# A minibinder against a SnoaL-like enzyme

The starting design is a helical minibinder of 77 residues that lays its fourth helix across the target, a predicted SnoaL-like aldol condensation-catalyzing enzyme from Pseudomonadota. Nothing here is measured in an assay: all structures and effects on binding are a model's predictions.

Target sequence: MVSARPSLASTSRGLTVHSSRTRFAGRLDSGVRCHTTHLGGHMLKAQLATTIAFVMCCSSVQAETTAKATCEPTAEGSRNLVVSFYTQALIDKQVRAAFDTYVSPDFVEHKPDVPNGSRSAVVDFLEGLVTELPGARWEILRTVAEKDLVFLHARFSPAPGAPPYAIADVFRVDNCAIVEHWDVVGPPRDGMPNKNSRF

Starting binder: MREELLEKYVKDMTFEEAVKKGKEILDKHGIHLSKKRIKSMDDDRIMNFLEGLHYMMNFTLEELALILVYLEDVKEK

Co-folded model of the target and the binder:
């Protein structure tokens, strides 16, 4: 039986919250917005500039999200690539640029809650976090690489002085691009009997 | 779906209680957003931020609903 308490359902703020919650739920469920970013309009004017004609003839030459990094084809090369990605995306808070450089268009996220494991969902939520938390800090503690897998242990704090999270990230690298990711996230814990840090 | 989420997670508390709890959740994690920042957040920025809290920091949907109520209250004032 649903409670007959009308307090939240009947307030004008409740209606506003319901609307925002709808966008919230819709964003979490879909997480994908299909749109094209065109800096310039379609130009049919003849002229001339070879660049202009090229753009008009090949409107679909919008920069593809093909990963553009190079690396040695070794476990060490994969480790260095992942460290470069992590540094740019999270430490330097340049999420979109780092994904454009290091992450395959065919990337798959394995966190269970990420809708469809999609690349764009990961970009959006990481960008959202770093945008609103400019004091957030990631610190790479350890890396291990074997074949095409890179394991990374990190400390994350959402703000200076905030209790830190322990993170284990696993990346798979193929053809010098990140193609898969898994993680385990350990929230801060107080009052534990083990005085050795998680870091 | 929208009214169901709010009704499901905040149905047994007043608006003022939800606002207070939303702020307390952020404070517990050391997250202190200025009023200026909150007022500047459009719906897309709020959504991306809440998704970041959810996926990166494992905040529950109940926690996100309470945080959303808090952020919206600050924007209205």
């Amino acid at each position: 039986m649903v409670s007959a308490r009308p307090s939240l359902a009947s307030t004008s703020r409740g209606l506003t919250v319901h609307s925002s919650r709808t966008r919230f739920a819709g964003r979490l469920d879909s997480g994908v917005r299909c749109h094209t970013t065109h800096l310039g309009g379609h130009m049919l004017k003849a002229q001339l500039a070879t660049t202009i004609a090229f753009v008009m003839c090949c409107s679909s030459v919008q920069a593809e999200t093909t990963a553009k990094a190079t690396c040695e084809p070794t476990a060490e090369g994969s480790r260095n690539l992942v460290v470069s990605f992590y540094t740019q995306a999270l430490i330097d808070k340049q999420v979109r640029a780092a994904f454009d450089t290091y992450v395959s268009p065919d990337f798959v996220e394995h966190k269970p809650d990420v809708p469809n494991g999609s690349r764009s969902a990961v970009v959006d939520f990481l960008e959202g976090l770093v945008t609103e938390l400019p004091g957030a800090r990631w610190e790479i503690l350890r890396t291990v690489a074997e074949k095409d897998l890179v394991f990374l242990h990190a400390r994350f704090s959402p703000a200076p002085g905030a209790p830190p999270y322990a993170i284990a990230d696993v990346f798979r690298v193929d053809n010098c691009a990140i193609v898969e990711h898994w993680d385990v996230v350990g929230p801060p814990r107080d009052g534990m009997p083990n005085k050795n840090s998680r870091f | 779906m929208r009214e169901e989420l709010l009704e499901k997670y905040v149905k047994d508390m007043t608006f003022e209680e939800a606002v207070k709890k939303g702020k307390e959740i952020l404070d517990k994690h050391g997250i202190h957003l200025s009023k200026k920042r909150i007022k500047s957040m459009d719906d897309d920025r709020i959504m991306n931020f809440l998704e970041g809290l959810h996926y990166m920091m494992n905040f529950t949907l109940e926690e996100l609903a309470l945080i959303l109520v808090y952020l919206e209250d600050v924007k209205e004032k």

Along helix 4, the binder's F49 rests against target L129, E132 and L133, and its Y55 lies between target F125 and the K111–P115 loop. Binder M56 and M57 meet a hydrophobic patch around target F156. To one side, binder R37 and R45 form salt bridges with target E132, while farther away binder V10 and F15 touch target L8.

Each trial makes its changes to the binder, beginning from the best design so far.

## The hydrophobic patch and the periphery

Problem 1. What does L5R+M56W do to the starting design?

Solution. Predicted binding is far weaker. Binder M56 fits among target L129, W138, F156 and I167, whereas L5 has no steady partner. The variant cannot be placed reliably, so its contacts are unknown. Tryptophan may be too bulky for the patch, though the new arginine could also unsettle the binder's first helix.

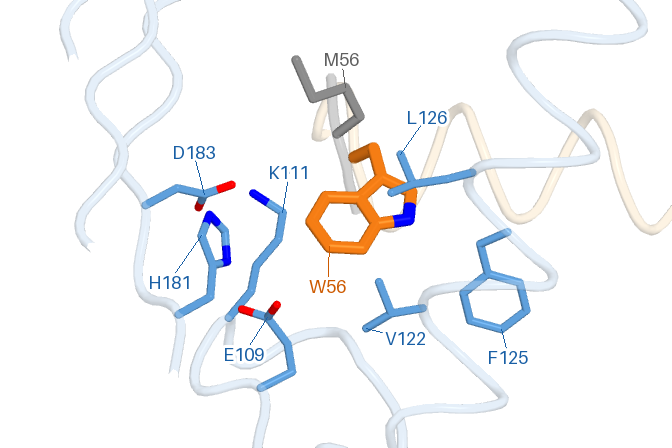
M56W, with the old side chain gray, the new one orange, and target residues including E109, F125, L126 and H181 blue. Each close-up shows one of several predicted models, with close polar atoms joined by dashes; the text follows the consensus of the predictions, so the two can differ.

Problem 2. How does I31L+M47Q fare?

Solution. It comes out behind in the prediction. Leucine keeps isoleucine's contacts with target L133 and P158, while binder position 47 moves from target R23 to F24. As the pose shifts, binder M56 leaves target I167 and picks up F125 and L126. Either change could be responsible for this reseating.

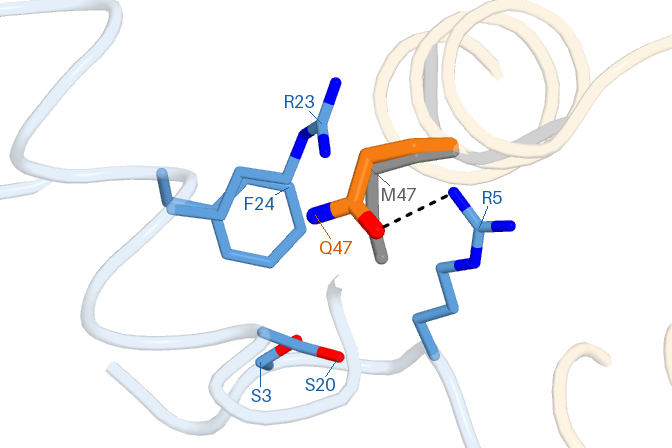
M47Q near target R23 and F24, with the old binder laid onto the new pose.

Problem 3. What follows from F15D+L68V?

Solution. The modelled interaction gets weaker. Binder F15 lies against target L8 and R13, but aspartate only grazes R13, and binder V10 also loses L8. The new valine merely brushes target S20. A negative charge near arginine apparently does not replace the ring's broad surface, although L68V may share the blame.

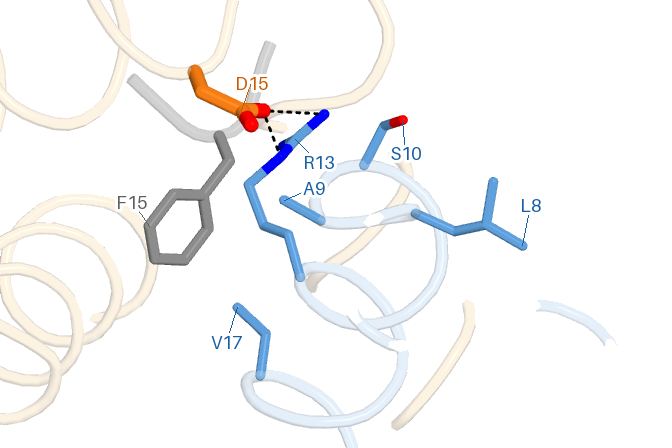
F15D beside target L8, R13 and V17.

## Helix 4 along target F125

Problem 4. Where does N48M+Y55N stand?

Solution. It is inferior by the score. Methionine reaches target F125 but gives up asparagine's hydrogen bond to target R27. At binder position 55, the smaller side chain still meets target D113, V114 and F125, but the hydrogen bonds to K111 and the D113 backbone disappear. Both changes remove polar anchors, which plausibly explains the loss.

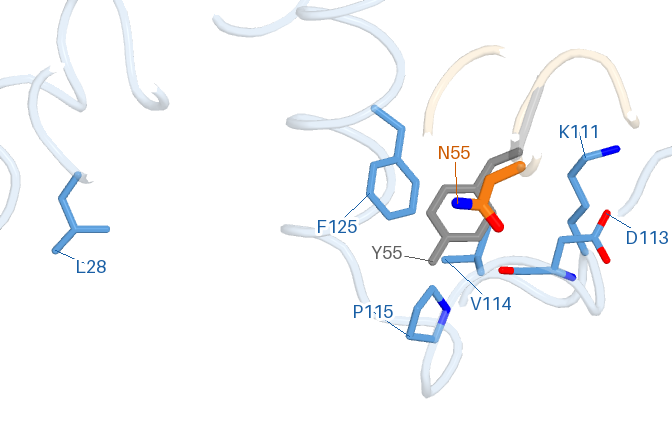
Y55N among target K111, D113, V114, P115 and F125.

Problem 5. What is the effect of L5E+E51V?

Solution. The pair is predicted to impair binding severely. Binder position 5 stays off the interface, and valine touches target F125 as glutamate does. In the shifted pose, binder R37 loses its packing against target E132, while binder N58 gains a hydrogen bond to the target's V185 backbone. These modest differences do not explain so large a drop.

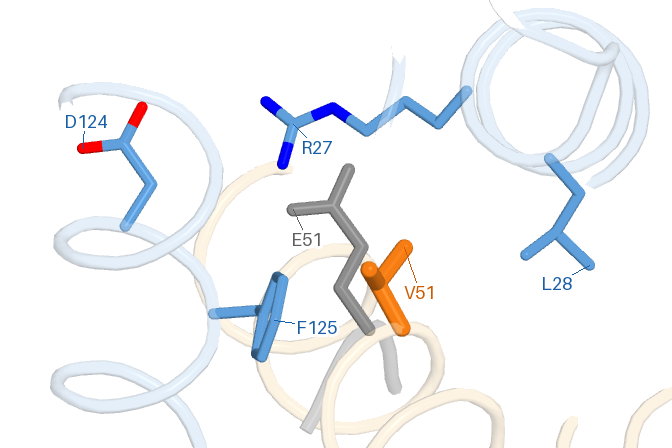
E51V near target R27, D124 and F125.

Problem 6. How does G52V+Y55I compare with the best design so far?

Solution. Predicted binding is weaker. Binder G52 lies just within reach of target F125 and L129; valine presses against L129 and L133, with the binder in a different pose. Isoleucine retains target K111, D113 and F125 but neither of Y55's hydrogen bonds. Added bulk at a close approach, loss of the tyrosine, or both may displace the helix.

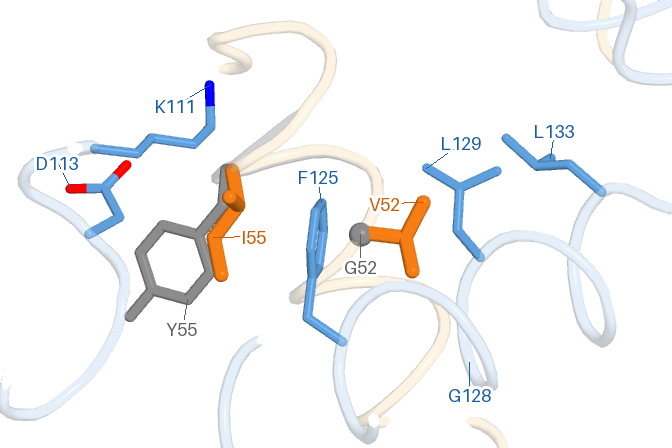
G52V+Y55I near target K111, F125, L129 and L133, with the old binder laid onto the new pose.

## Around target E132 and L133

Problem 7. What happens with L33K+R45F?

Solution. The variant comes out far behind in the prediction. Beforehand, binder R45 pairs with target E132, and binder L33 skims E132 and L133; afterward, no dependable arrangement emerges. Phenylalanine cannot form the salt bridge, and lysine puts a charge where leucine may support the binder's fold.

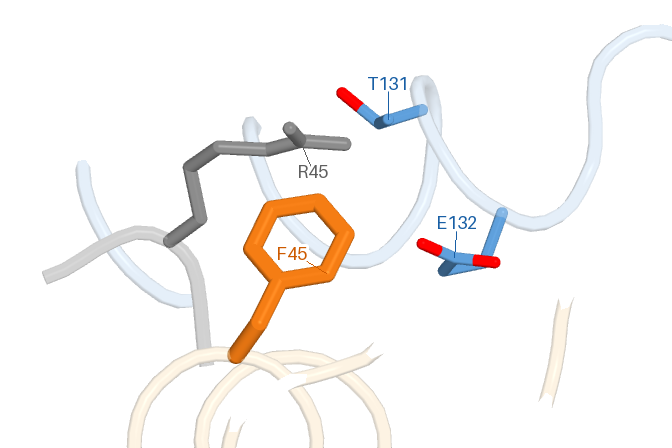
R45F beside target T131 and E132.

Problem 8. How does the prediction respond to I31K+L64F?

Solution. The modelled interaction gets much weaker. Binder I31 covers target L133 and P158, a nonpolar surface likely to suit lysine poorly. Binder L64 has no lasting target contact, so a larger ring there might act through the fold. The variant's placement is too uncertain to check either idea.

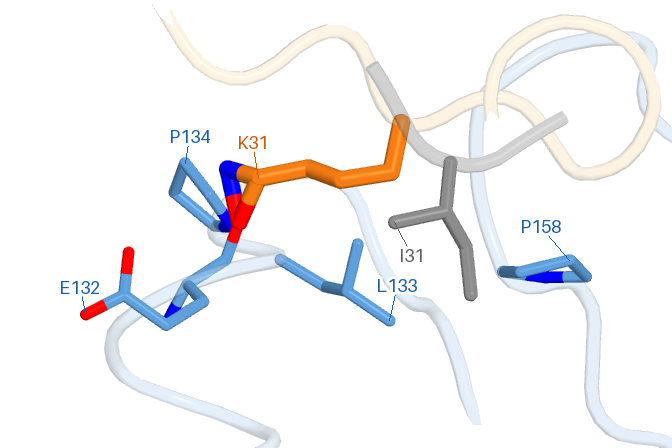
I31K near target L133, P134 and P158.

Problem 9. What comes of F49N+V69A?

Solution. It is far inferior by the score, and the model settles on no trustworthy pose. Binder F49 spans target L129, E132 and L133, which a small polar asparagine could hardly do. That is the likelier cause, since binder V69 has no regular target partner, but the changes are not tested apart.

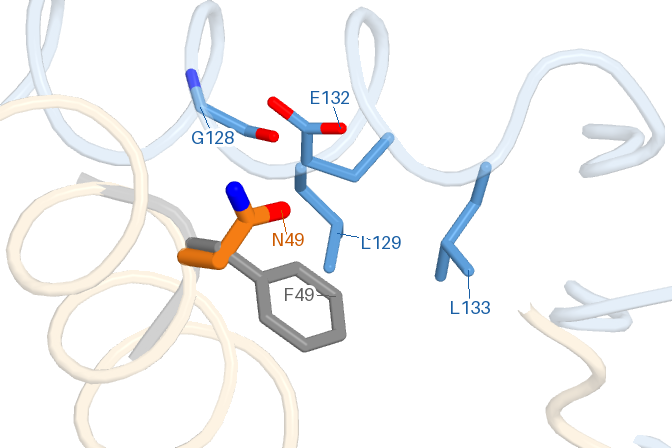
F49N near target L129, E132 and L133, with the variant laid onto the earlier design's pose.

## The flanks of helix 4

Problem 10. What does L5Y+N58Q do?

Solution. Predicted binding is about the same, and the starting design stays. Binder position 5 again finds no steady partner. Where asparagine only brushes target K111 and V185, the longer glutamine hydrogen-bonds to the V185 backbone and reaches P187. Losses in the shifted pose may offset this: binder V10 and F15 leave target L8, and binder H29 loses its hydrogen bond to target Y165.

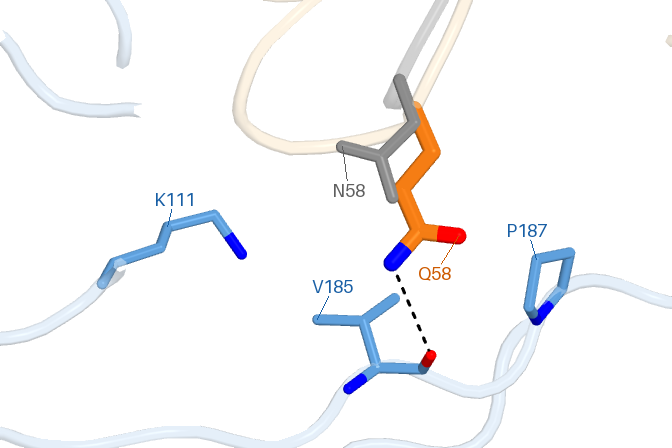
N58Q beside target K111, V185 and P187.

Problem 11. How does R45V+L61F perform?

Solution. It is predicted to impair binding. Valine scarcely reaches target E132 and cannot pair with its charge, while binder position 61 remains off the interface. Binder R37 also loses its hydrogen bond to the target's T131 backbone. Binder Y55 gains target E109, V122 and L126, apparently too little to repay the looser hold around E132.

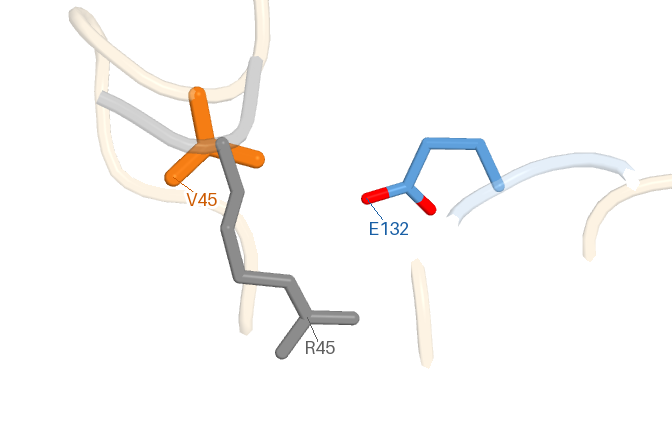
R45V beside target E132.

Problem 12. What is the outcome of R37Q+N58Q?

Solution. Predicted binding is stronger, and both changes carry forward. Binder Q37 trades arginine's salt bridge for hydrogen bonds to both the side chain and backbone of target E132. Binder Q58 again bonds to the target's V185 backbone and touches P187. The pose shifts, releasing target L8 and parting binder E51 from target F125. Since N58Q brings no net gain alongside L5Y, R37Q or the combination may be responsible.

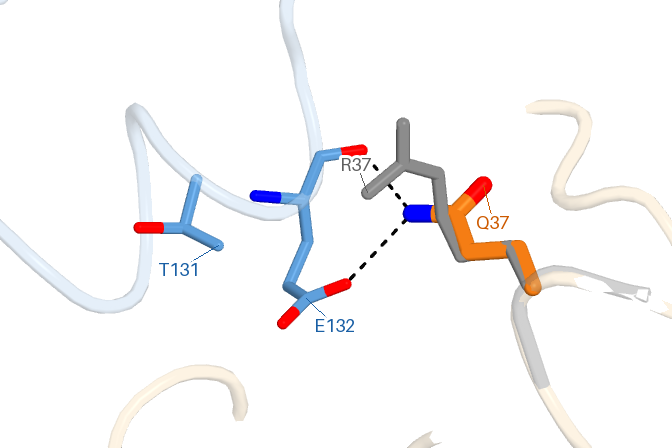
R37Q near target T131 and E132, with the old binder laid onto the new pose.

Problem 13. On this new background, what does G30N+N48D do?

Solution. It comes out behind in the prediction. The binder docks differently: its position 48 moves from target D124 to L133 and A159, and its position 30 from the edge of target A159 to that of P187–R189. Repulsion between the new aspartate and target D124 is a plausible cause, as is the loss of a flexible loop glycine.

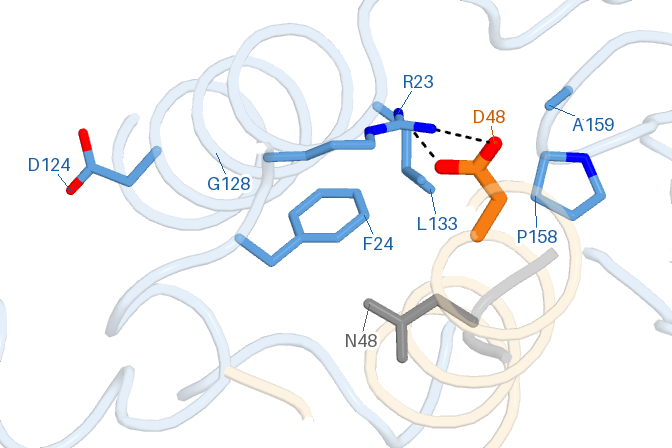
N48D with target D124, L133, P158 and A159.

## The C-terminal half of helix 4

Problem 14. How does M56Q+E72L fare?

Solution. It is superior by the score and becomes the best design so far. Glutamine, similar to methionine in length and flexibility, keeps target L129, W138 and F156 but lets go of I167. Binder position 72 has no steady contact before or after. In the shifted pose, binder E51 regains target F125, binder H54 meets target D113, and binder Y55 exchanges packing against target D113 and P115 for V122. The gain may come from this reseating, though neither change is isolated.

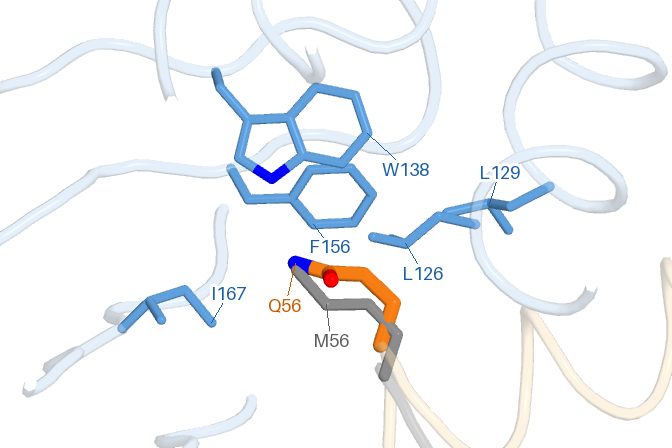
M56Q among target L129, W138, F156 and I167.

Problem 15. What results from E51W+Q56W?

Solution. Predicted binding is far weaker. Binder E51 by now forms a salt bridge with target R5; tryptophan loses it and keeps only target F125. Binder W56 adds target L90, L126 and I167 to glutamine's partners, yet more contact need not mean a better fit. Crowding would agree with the first trial, and the lost charge may also matter.

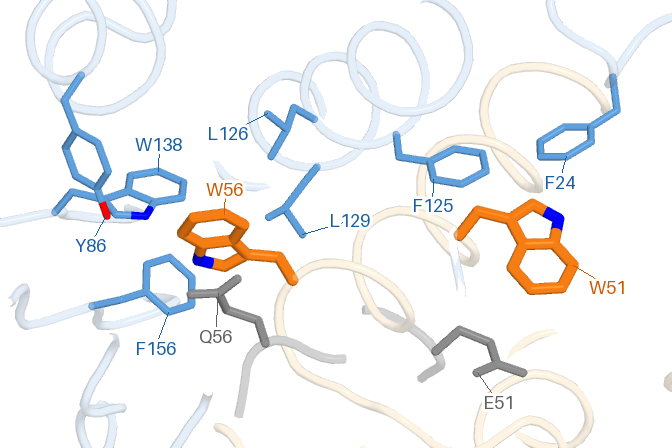
E51W+Q56W near target F125, L126, L129, W138 and F156.

Problem 16. Where does G52M+Q58S stand?

Solution. The modelled interaction gets much weaker, leaving no reliable complex to inspect. Binder G52 faces target F125 and L129, where methionine, like valine earlier, may not fit without moving the helix. Serine may also be too short to keep binder Q58's contact with target V185.

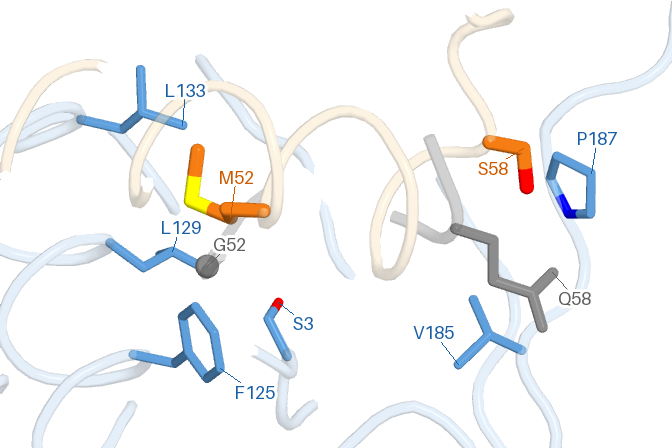
G52M+Q58S near target F125, L129, V185 and P187.

## The whole interface

The best design overall is R37Q+M56Q+N58Q+E72L, combining trials 12 and 14. It comes out ahead of the start in the prediction, with a confidently modelled interface.

Final binder: MREELLEKYVKDMTFEEAVKKGKEILDKHGIHLSKKQIKSMDDDRIMNFLEGLHYQMQFTLEELALILVYLLDVKEK

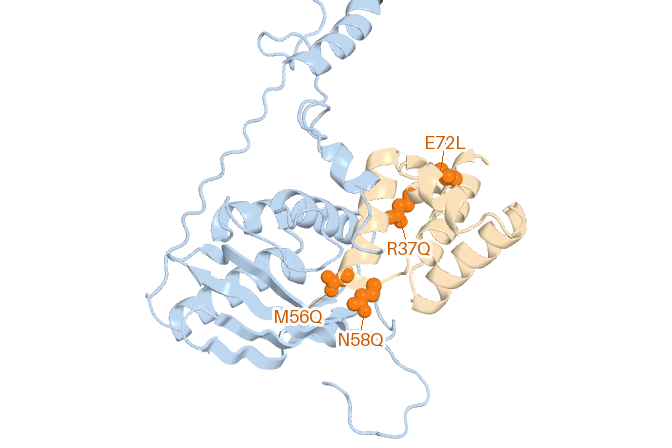
The final complex, with the target pale blue, the binder pale orange and side chains that differ from the start as orange spheres.

Because the changes come in pairs, preferences at single positions remain inferences. The predictions favor nonpolar cover for target L129, L133 and P158 from binder F49 and I31, with M57 against target F156 and Y165. They favor tyrosine at binder position 55, between target K111 and F125, and glycine at 52, where the helix passes close. At 56, a slender, flexible side chain suits the patch around target W138, even with a polar tip.

Around this center, the predictions favor polar partners: binder Q37 and R45 for target E132, binder E51 for target R5, and binder Q58 for target V185. Contact with target L8 appears dispensable. They disfavor added bulk at binder position 52, tryptophan at 56, lysine at 31, aspartate at 15 or 48, smaller replacements for the rings at 49 and 55, and hydrophobic replacements for the charges at 45 and 51.